# Varying a minibinder against arsenate reductase

The target is an arsenate reductase from Pseudomonadota, or possibly one domain of it.

Target sequence: MNTVIYGIPNCDSVKKARSWFESQDLSYTFIDFRKTAPSPLQVGNWIAAVGEKVLLNKRSTTWKNLSDDDRLKAEKGNALALLVAHPTLIKRPVLEHEGATTVGFNATDYATKFGR

The binder has 78 residues and meets the target with two helices.

Starting sequence: MSEREEVRAEYRRLMRARMGMFLQAFRVEAGIRWPSGGKKFSREEMRGIRALFREYRAEFKRVVLRRAILNVRERRRQ

Predicted structure:
């Protein structure tokens, strides 16, 4: 089974997710957003899977430094171009497993998803 | 309403809500792969663009269907 975790390696939530997988002896591939930016179609599929409100990280420094115009566009449901241009706005980790997508780390949700 | 009927209704709702975003994502991706600068695409370029669209539309439908199933099951558990 292919399991992919996307994010930024130094992010606390990403570290927790990776540690959880390792503690469960589960395999995964890690993709660093800054080294391999997600494509427009990949971001589009993530928005389709979880919704842009869930995917958009408004707590990031990148969000706080946006122009008012860009923030308004994102809040009016036009977040795709912004997330493609600024991957650090994407809530992390993004987990892809067996065609399902989730964002953020929750140990209970992960345990349920992987039968633990 | 049956679970199958609920999933079908939810799928249609999500498709209506998210198709515009899908088309925008495709336009941006195609623009990266086939930069036109305003010129018309060749026959071969158009074949590639149409093939990519077909592939990504199929994936988009699968993703939306899976989300619809999950949404309905979550509602039924509450």
């Amino acid at each position: 089974m292919n399991t992919v975790i996307y994010g930024i390696p130094n992010c606390d939530s990403v570290k927790k997710a990776r540690s959880w997988f390792e503690s469960q002896d589960l395999s995964y591939t890690f993709i660093d957003f800054r080294k391999t930016a997600p494509s427009p179609l990949q971001v589009g599929n993530w928005i389709a899977a979880v919704g842009e409100k869930v995917l958009l990280n408004k707590r990031s420094t990148t969000w706080k430094n946006l122009s008012d115009d860009d923030r308004l566009k994102a809040e009016k449901g036009n977040a795709l171009a912004l997330l493609v241009a600024h991957p650090t706005l994407i809530k992390r980790p993004v987990l892809e497993h067996e065609g399902a997508t989730t964002v953020g780390f929750n140990a209970t949700d992960y345990a349920t998803k992987f039968g633990r | 309403m049956s679970e199958r009927e609920e999933v079908r209704a939810e799928y249609r709702r999500l498709m209506r809500a998210r198709m515009g975003m899908f088309l925008q994502a495709f336009r941006v991706e195609a623009g990266i792969r086939w930069p036109s600068g305003g010129k018309k695409f060749s026959r071969e370029e158009m074949r590639g663009i149409r093939a990519l669209f077909r592939e990504y539309r199929a994936e988009f439908k699968r993703v939306v269907l899976r989300r619809a199933i999950l949404n309905v099951r979550e509602r039924r558990r509450q």

The target site includes a helical stretch from Pro40 to Ala49, a neighbouring patch around Asn78 and Leu80, and an edge formed by Glu98, Gly99 and Ala100. All structures and binding outcomes here are computed predictions, not measurements.

Mutations are always in the binder. Each mutant is built from the best design so far and compared with it.

## Val28→Leu, Tyr56→Leu

Q: Val28 rests on target Pro40, and Tyr56 on target Leu41. Do two leucines give better predicted affinity?

A: No, poorer. No reliable pose emerges. Both positions stay hydrophobic, so shape may be the problem.

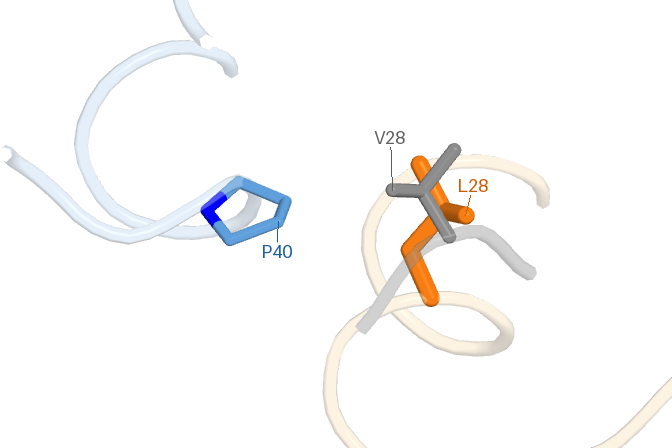
Val28→Leu beside target Pro40, with the old side chain gray, the new one orange and the target blue. These views use one predicted model apiece and draw its polar contacts as dashes; only those that persist from model to model count as bonds in the text.

## Leu52→Ile, Arg66→Ala

Q: In the second helix, Leu52 grazes target Leu41 and Arg66 leans on target Ala100. Would you keep this mutant or drop it?

A: Keep it; predicted binding improves greatly. Neither new residue makes steady contact, but Phe60, Val63 and Leu70 gain packing on target Leu41, Asn45 and Ala100, respectively. Removing the long arginine may let the helix settle. Both mutations carry forward.

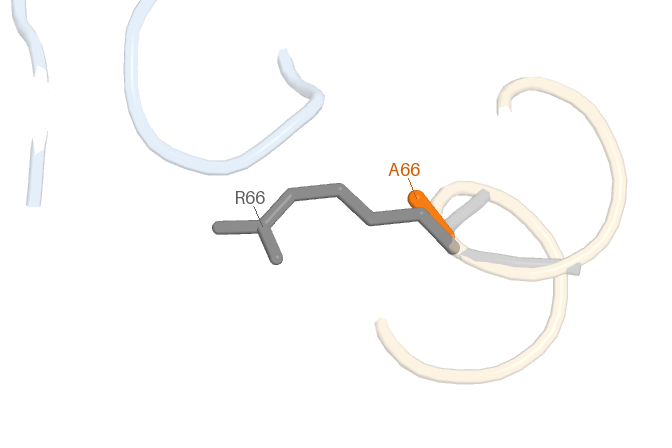
Arg66→Ala, with the old binder laid onto the new pose and no target residue close enough to draw.

## Arg18→Pro, Glu29→Asp, Phe60→Leu, Leu70→Ala

Q: The old residues touch, in order, target Ala48, Pro40, Leu41 and the Gly99–Ala100 edge. Is predicted binding gained or reduced?

A: Sharply reduced, with no dependable pose. Proline probably disturbs the first helix, while the other replacements shorten contacting side chains.

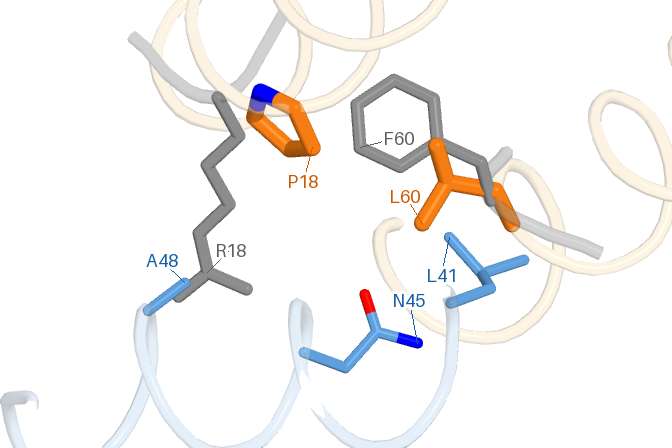
Arg18→Pro and Phe60→Leu laid onto the earlier pose, with target Leu41, Asn45 and Ala48.

## Met21→Glu, Ala25→Gly, Phe60→Gln, Arg67→Leu

Q: Met21 meets target Gly44 and Asn45, Ala25 and Phe60 share target Leu41, and Arg67 hydrogen-bonds to target Gly99's backbone. Is this mutant affinity-enhancing, affinity-reducing or neutral?

A: Strongly affinity-reducing in the prediction, and its placement is uncertain. Polar replacements may suit this largely nonpolar surface poorly, and glycine can loosen a helix.

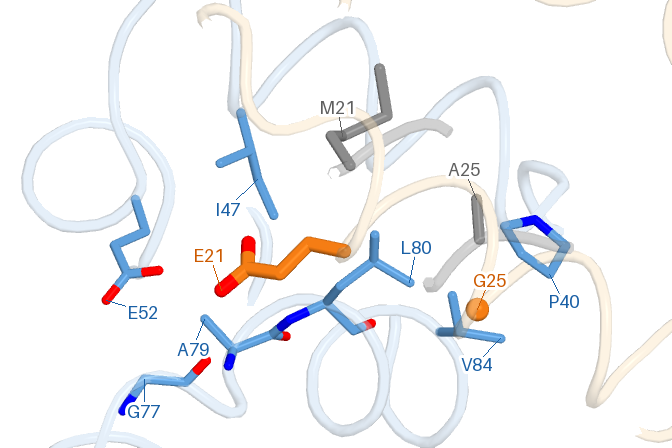
Met21→Glu and Ala25→Gly laid onto the earlier pose, with target Pro40, Ile47 and Leu80.

## Phe22→Trp, Gln24→Val, Glu29→Tyr

Q: Phe22 brushes target Leu41, while Gln24 and Glu29 lie against target Leu80 and Pro40. Does this mutant hold on more tightly?

A: Seemingly not; its modelled grip loosens greatly, leaving no clear pose. Larger rings may crowd the interface, and valine lacks glutamine's reach.

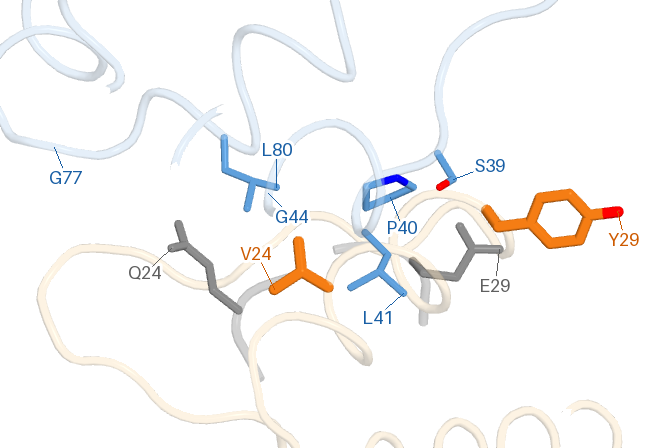
Gln24→Val and Glu29→Tyr laid onto the earlier pose, with target Pro40, Leu41 and Leu80.

## Val28→Met, Phe41→Pro, Leu70→Arg

Q: Val28 nestles among target Pro40, Leu80, Ala81 and Val84, and Leu70 covers target Gly99 and Ala100. Binder loop residue Phe41 has no lasting contact. Do these mutations give better predicted affinity?

A: No, poorer. Met28 keeps valine's partners, and Pro41 stays uninvolved. Arg70 hydrogen-bonds to target Glu98's backbone but approaches target Lys113, whose positive charge may repel it.

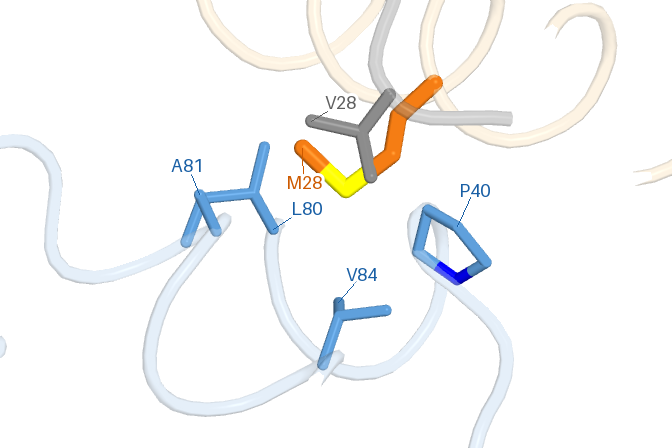
Val28→Met with target Pro40, Leu80, Ala81 and Val84.

## Arg67→Ala, Leu70→Ala

Q: Arg67 bonds to target Gly99's backbone, and Leu70 lies across target Gly99 and Ala100. Would you keep the double alanine mutant or drop it?

A: Drop it; predicted binding suffers badly. Ala67 only skims target Ala49, and Ala70 has no steady partner. The binder shifts, losing Tyr56's hydrogen bond and Phe60's packing at target Leu41, which suggests the disturbance spreads along the helix.

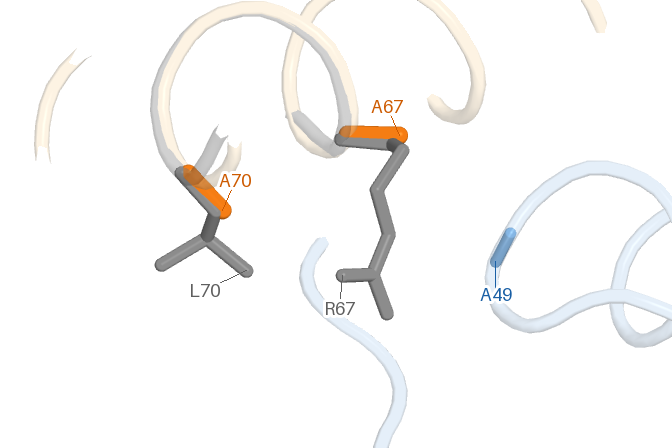
Leu70→Ala and Arg67→Ala with target Ala49, the old binder laid onto the new pose.

## Phe41→Gln, Arg67→Ala

Q: Binder Phe41 has no regular partner, whereas Arg67 bonds to target Gly99. Is predicted binding gained or reduced?

A: Greatly reduced, with no trustworthy pose. Losing the hydrogen bond may matter in this setting, although the loop mutation could contribute.

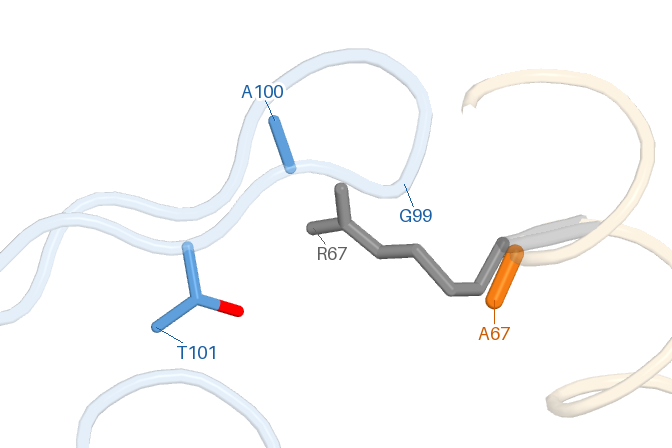
Arg67→Ala laid onto the earlier pose, with target Gly99, Ala100 and Thr101.

## Ala66→Asn, Arg67→Ala, Leu70→Ala

Q: Ala66 makes no stable contact, while Arg67 and Leu70 engage the target's Gly99–Ala100 edge. How would you classify this mutant's effect on affinity?

A: Affinity-enhancing, by prediction, and all three mutations carry forward. Asn66 and Ala67 lightly touch that edge, and Ala70 sits against it. Met21 gains target Ile47, and Phe22 gains target Leu41.

Only Asn66 separates this mutant from the double alanine, so it makes the difference here, though its faint contacts do not explain why.

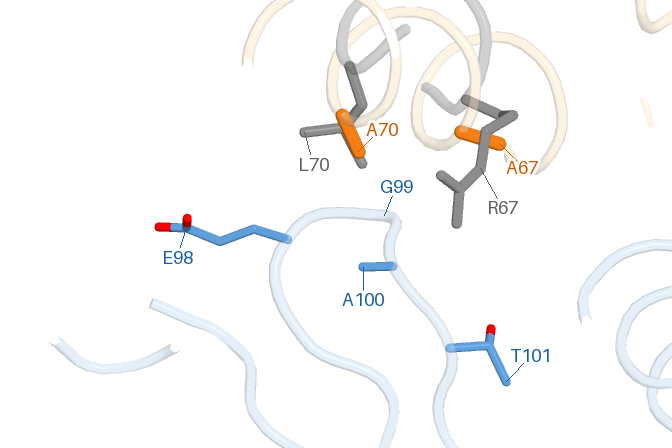
Leu70→Ala and Arg67→Ala with target Glu98, Gly99, Ala100 and Thr101.

## Phe22→Ala, Val28→Ala, Glu29→Leu, Ala70→Met

Q: Phe22 meets target Leu41, Val28 and Glu29 share target Pro40, and Ala70 touches target Gly99 and Ala100. Does this mutant grip more tightly?

A: Seemingly not; its predicted hold is far weaker and its pose unresolved. Trimming Phe22 and Val28 plausibly removes useful hydrophobic surface.

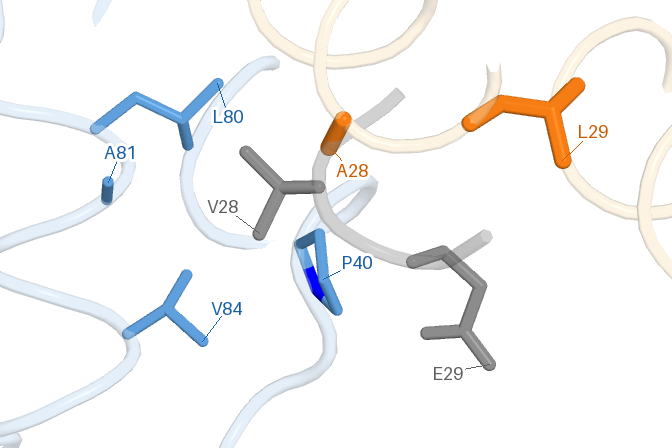
Val28→Ala and Glu29→Leu laid onto the earlier pose, with target Pro40, Leu80, Ala81 and Val84.

## Lys40→Pro, Phe41→Gln, Ile52→Leu, Tyr56→Glu

Q: Of these binder residues, only Tyr56 makes steady contact, lying against target Leu41 and hydrogen-bonding to its backbone. Does the mutant have better predicted affinity?

A: Yes, better, and all four mutations carry forward. Glu56 keeps the packing without the bond, and the others still lack steady contacts. The contacts do not explain the gain; a change in loop shape might.

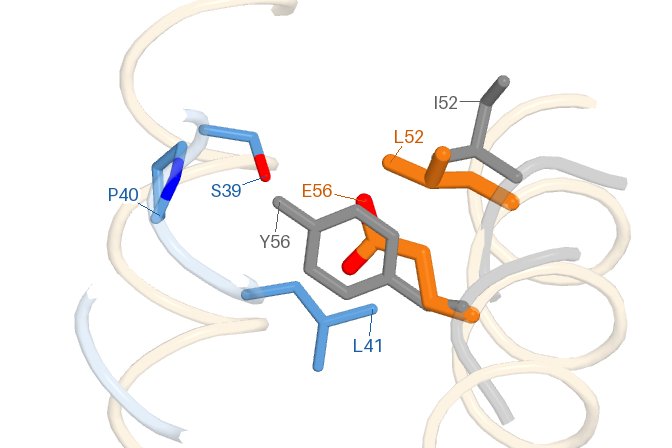
Tyr56→Glu and Ile52→Leu with target Ser39, Pro40 and Leu41.

## Arg27→Met, Val28→Met

Q: Arg27 has no consistent partner, and Val28 touches target Pro40 and Leu80. Would you keep two methionines or drop them?

A: Drop them; computed binding suffers. Met27 stays uninvolved, while Met28 also reaches target Ala81 and Val84. However, Glu59 and Val63 lose target Leu41 and Asn45, so added bulk may cost packing on the other helix.

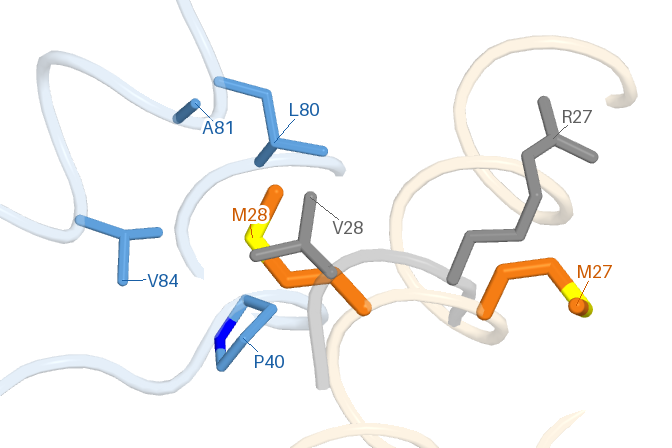
Val28→Met and Arg27→Met with target Pro40, Leu80, Ala81 and Val84.

## Glu3→Phe, Gln24→Glu, Val28→Met, Ala70→Arg

Q: Glu3 lacks steady contact, Gln24 hydrogen-bonds to target Asn78, Val28 meets target Pro40 and Leu80, and Ala70 meets target Gly99 and Ala100. Is predicted binding gained or reduced?

A: Reduced. The pose shifts, Met28 adds target Val84, and Arg70 bonds to target Ala49's backbone. Glu24 loses the bond to target Asn78, perhaps because it lacks glutamine's hydrogen-donating amide.

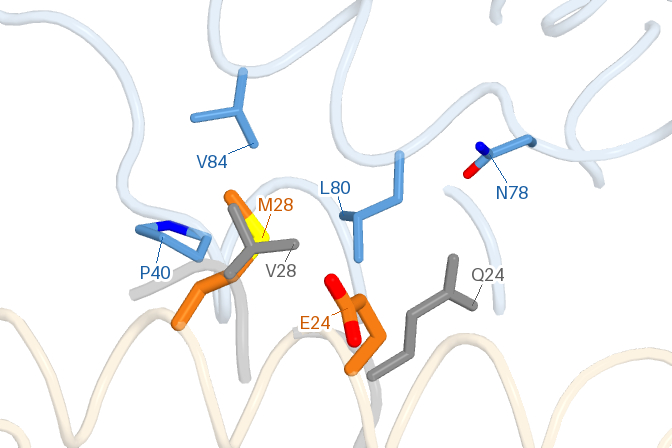
Val28→Met and Gln24→Glu with target Pro40, Asn78, Leu80 and Val84.

## Glu59→Asp, Asn66→Phe, Ala67→Leu, Ala70→Tyr

Q: Glu59 rests on target Leu41, and the other three line the target's Glu98–Ala100 edge. Is this mutant affinity-enhancing, affinity-reducing or neutral?

A: Strongly affinity-reducing, as modelled. Phe66 only grazes the edge, Leu67 packs there, and Tyr70 hydrogen-bonds to target Lys113. Yet the shorter Asp59 loses target Leu41, and Val63 loses target Asn45. These central contacts may outweigh gains at the edge.

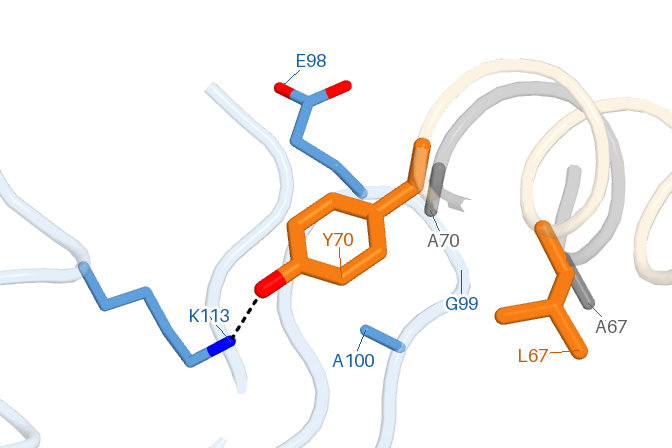
Ala70→Tyr and Ala67→Leu with target Glu98, Gly99, Ala100 and Lys113.

## Arg18→His, Gln24→Arg, Glu59→Lys, Val63→Ala

Q: The old residues engage target Ala48, Asn78, Leu41 and Asn45, respectively. Does this mutant hold the target more tightly?

A: Seemingly not; its predicted grip loosens greatly and the binder shifts. His18 retains target Ala48, but the other replacements make only glancing contacts. Losing Gln24's hydrogen bond along with second-helix packing probably contributes.

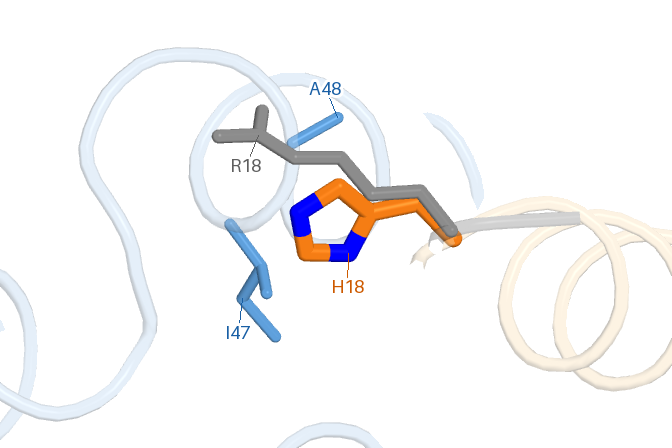
Arg18→His with target Ile47 and Ala48, the old binder laid onto the new pose.

## Phe22→Asp, Glu29→Arg

Q: Phe22 lies against target Leu41, and Glu29 against target Pro40. Do these mutations give better predicted affinity than the best design so far?

A: No, far poorer, with no credible pose. Aspartate likely makes a poor partner for leucine, and reversing the charge at position 29 may add to the cost.

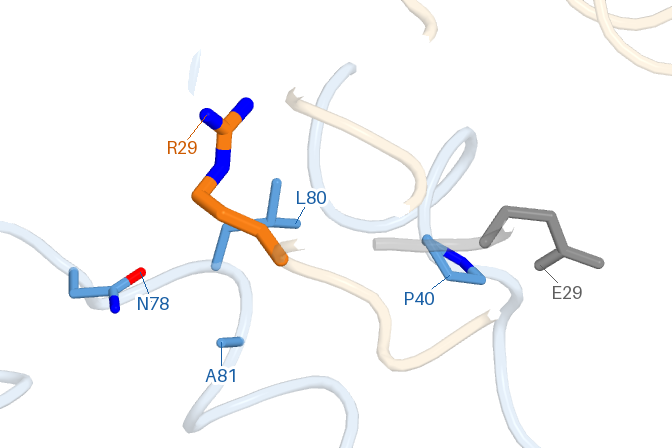
Glu29→Arg laid onto the earlier pose, with target Pro40, Asn78, Leu80 and Ala81.

## What this target wants

The best design overall is predicted to bind far better than the start. It carries Lys40→Pro, Phe41→Gln, Tyr56→Glu, Arg66→Asn, Arg67→Ala and Leu70→Ala, with position 52 back to leucine.

Final sequence: MSEREEVRAEYRRLMRARMGMFLQAFRVEAGIRWPSGGKPQSREEMRGIRALFREERAEFKRVVLNAAIANVRERRRQ

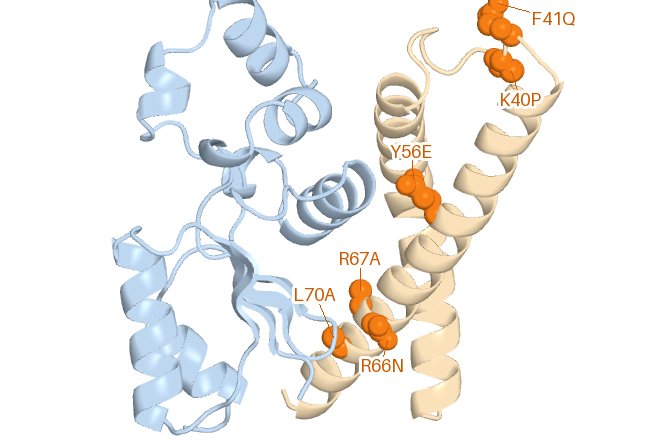
The final complex, with the target pale blue, the binder pale orange and side chains that differ from the start as orange spheres.

Because mutations come in groups, most single-position preferences are inferences. On the first helix, the predictions favor nonpolar packing: Met21 on target Gly44, Ile47 and Leu80, Phe22 on target Leu41, and compact Ala25 and Val28 on target Pro40. Gln24 offers an amide to target Asn78, while Arg18 and Glu29 lie against target Ala48 and Pro40.

On the second helix, they favor side chains long enough to reach target Leu41, here Glu56 and Glu59, with Val63 against target Asn45. Small Ala67 and Ala70 suit the target's Gly99–Ala100 edge when Asn66 accompanies them.

The predictions disfavor combinations that replace binder Phe22, Gln24 or Glu29, resize Val28, put proline or glycine in the first helix, or place arginine at position 70. They give little reason to add contacts at the edge at the expense of packing around target Pro40, Leu41 and Asn45.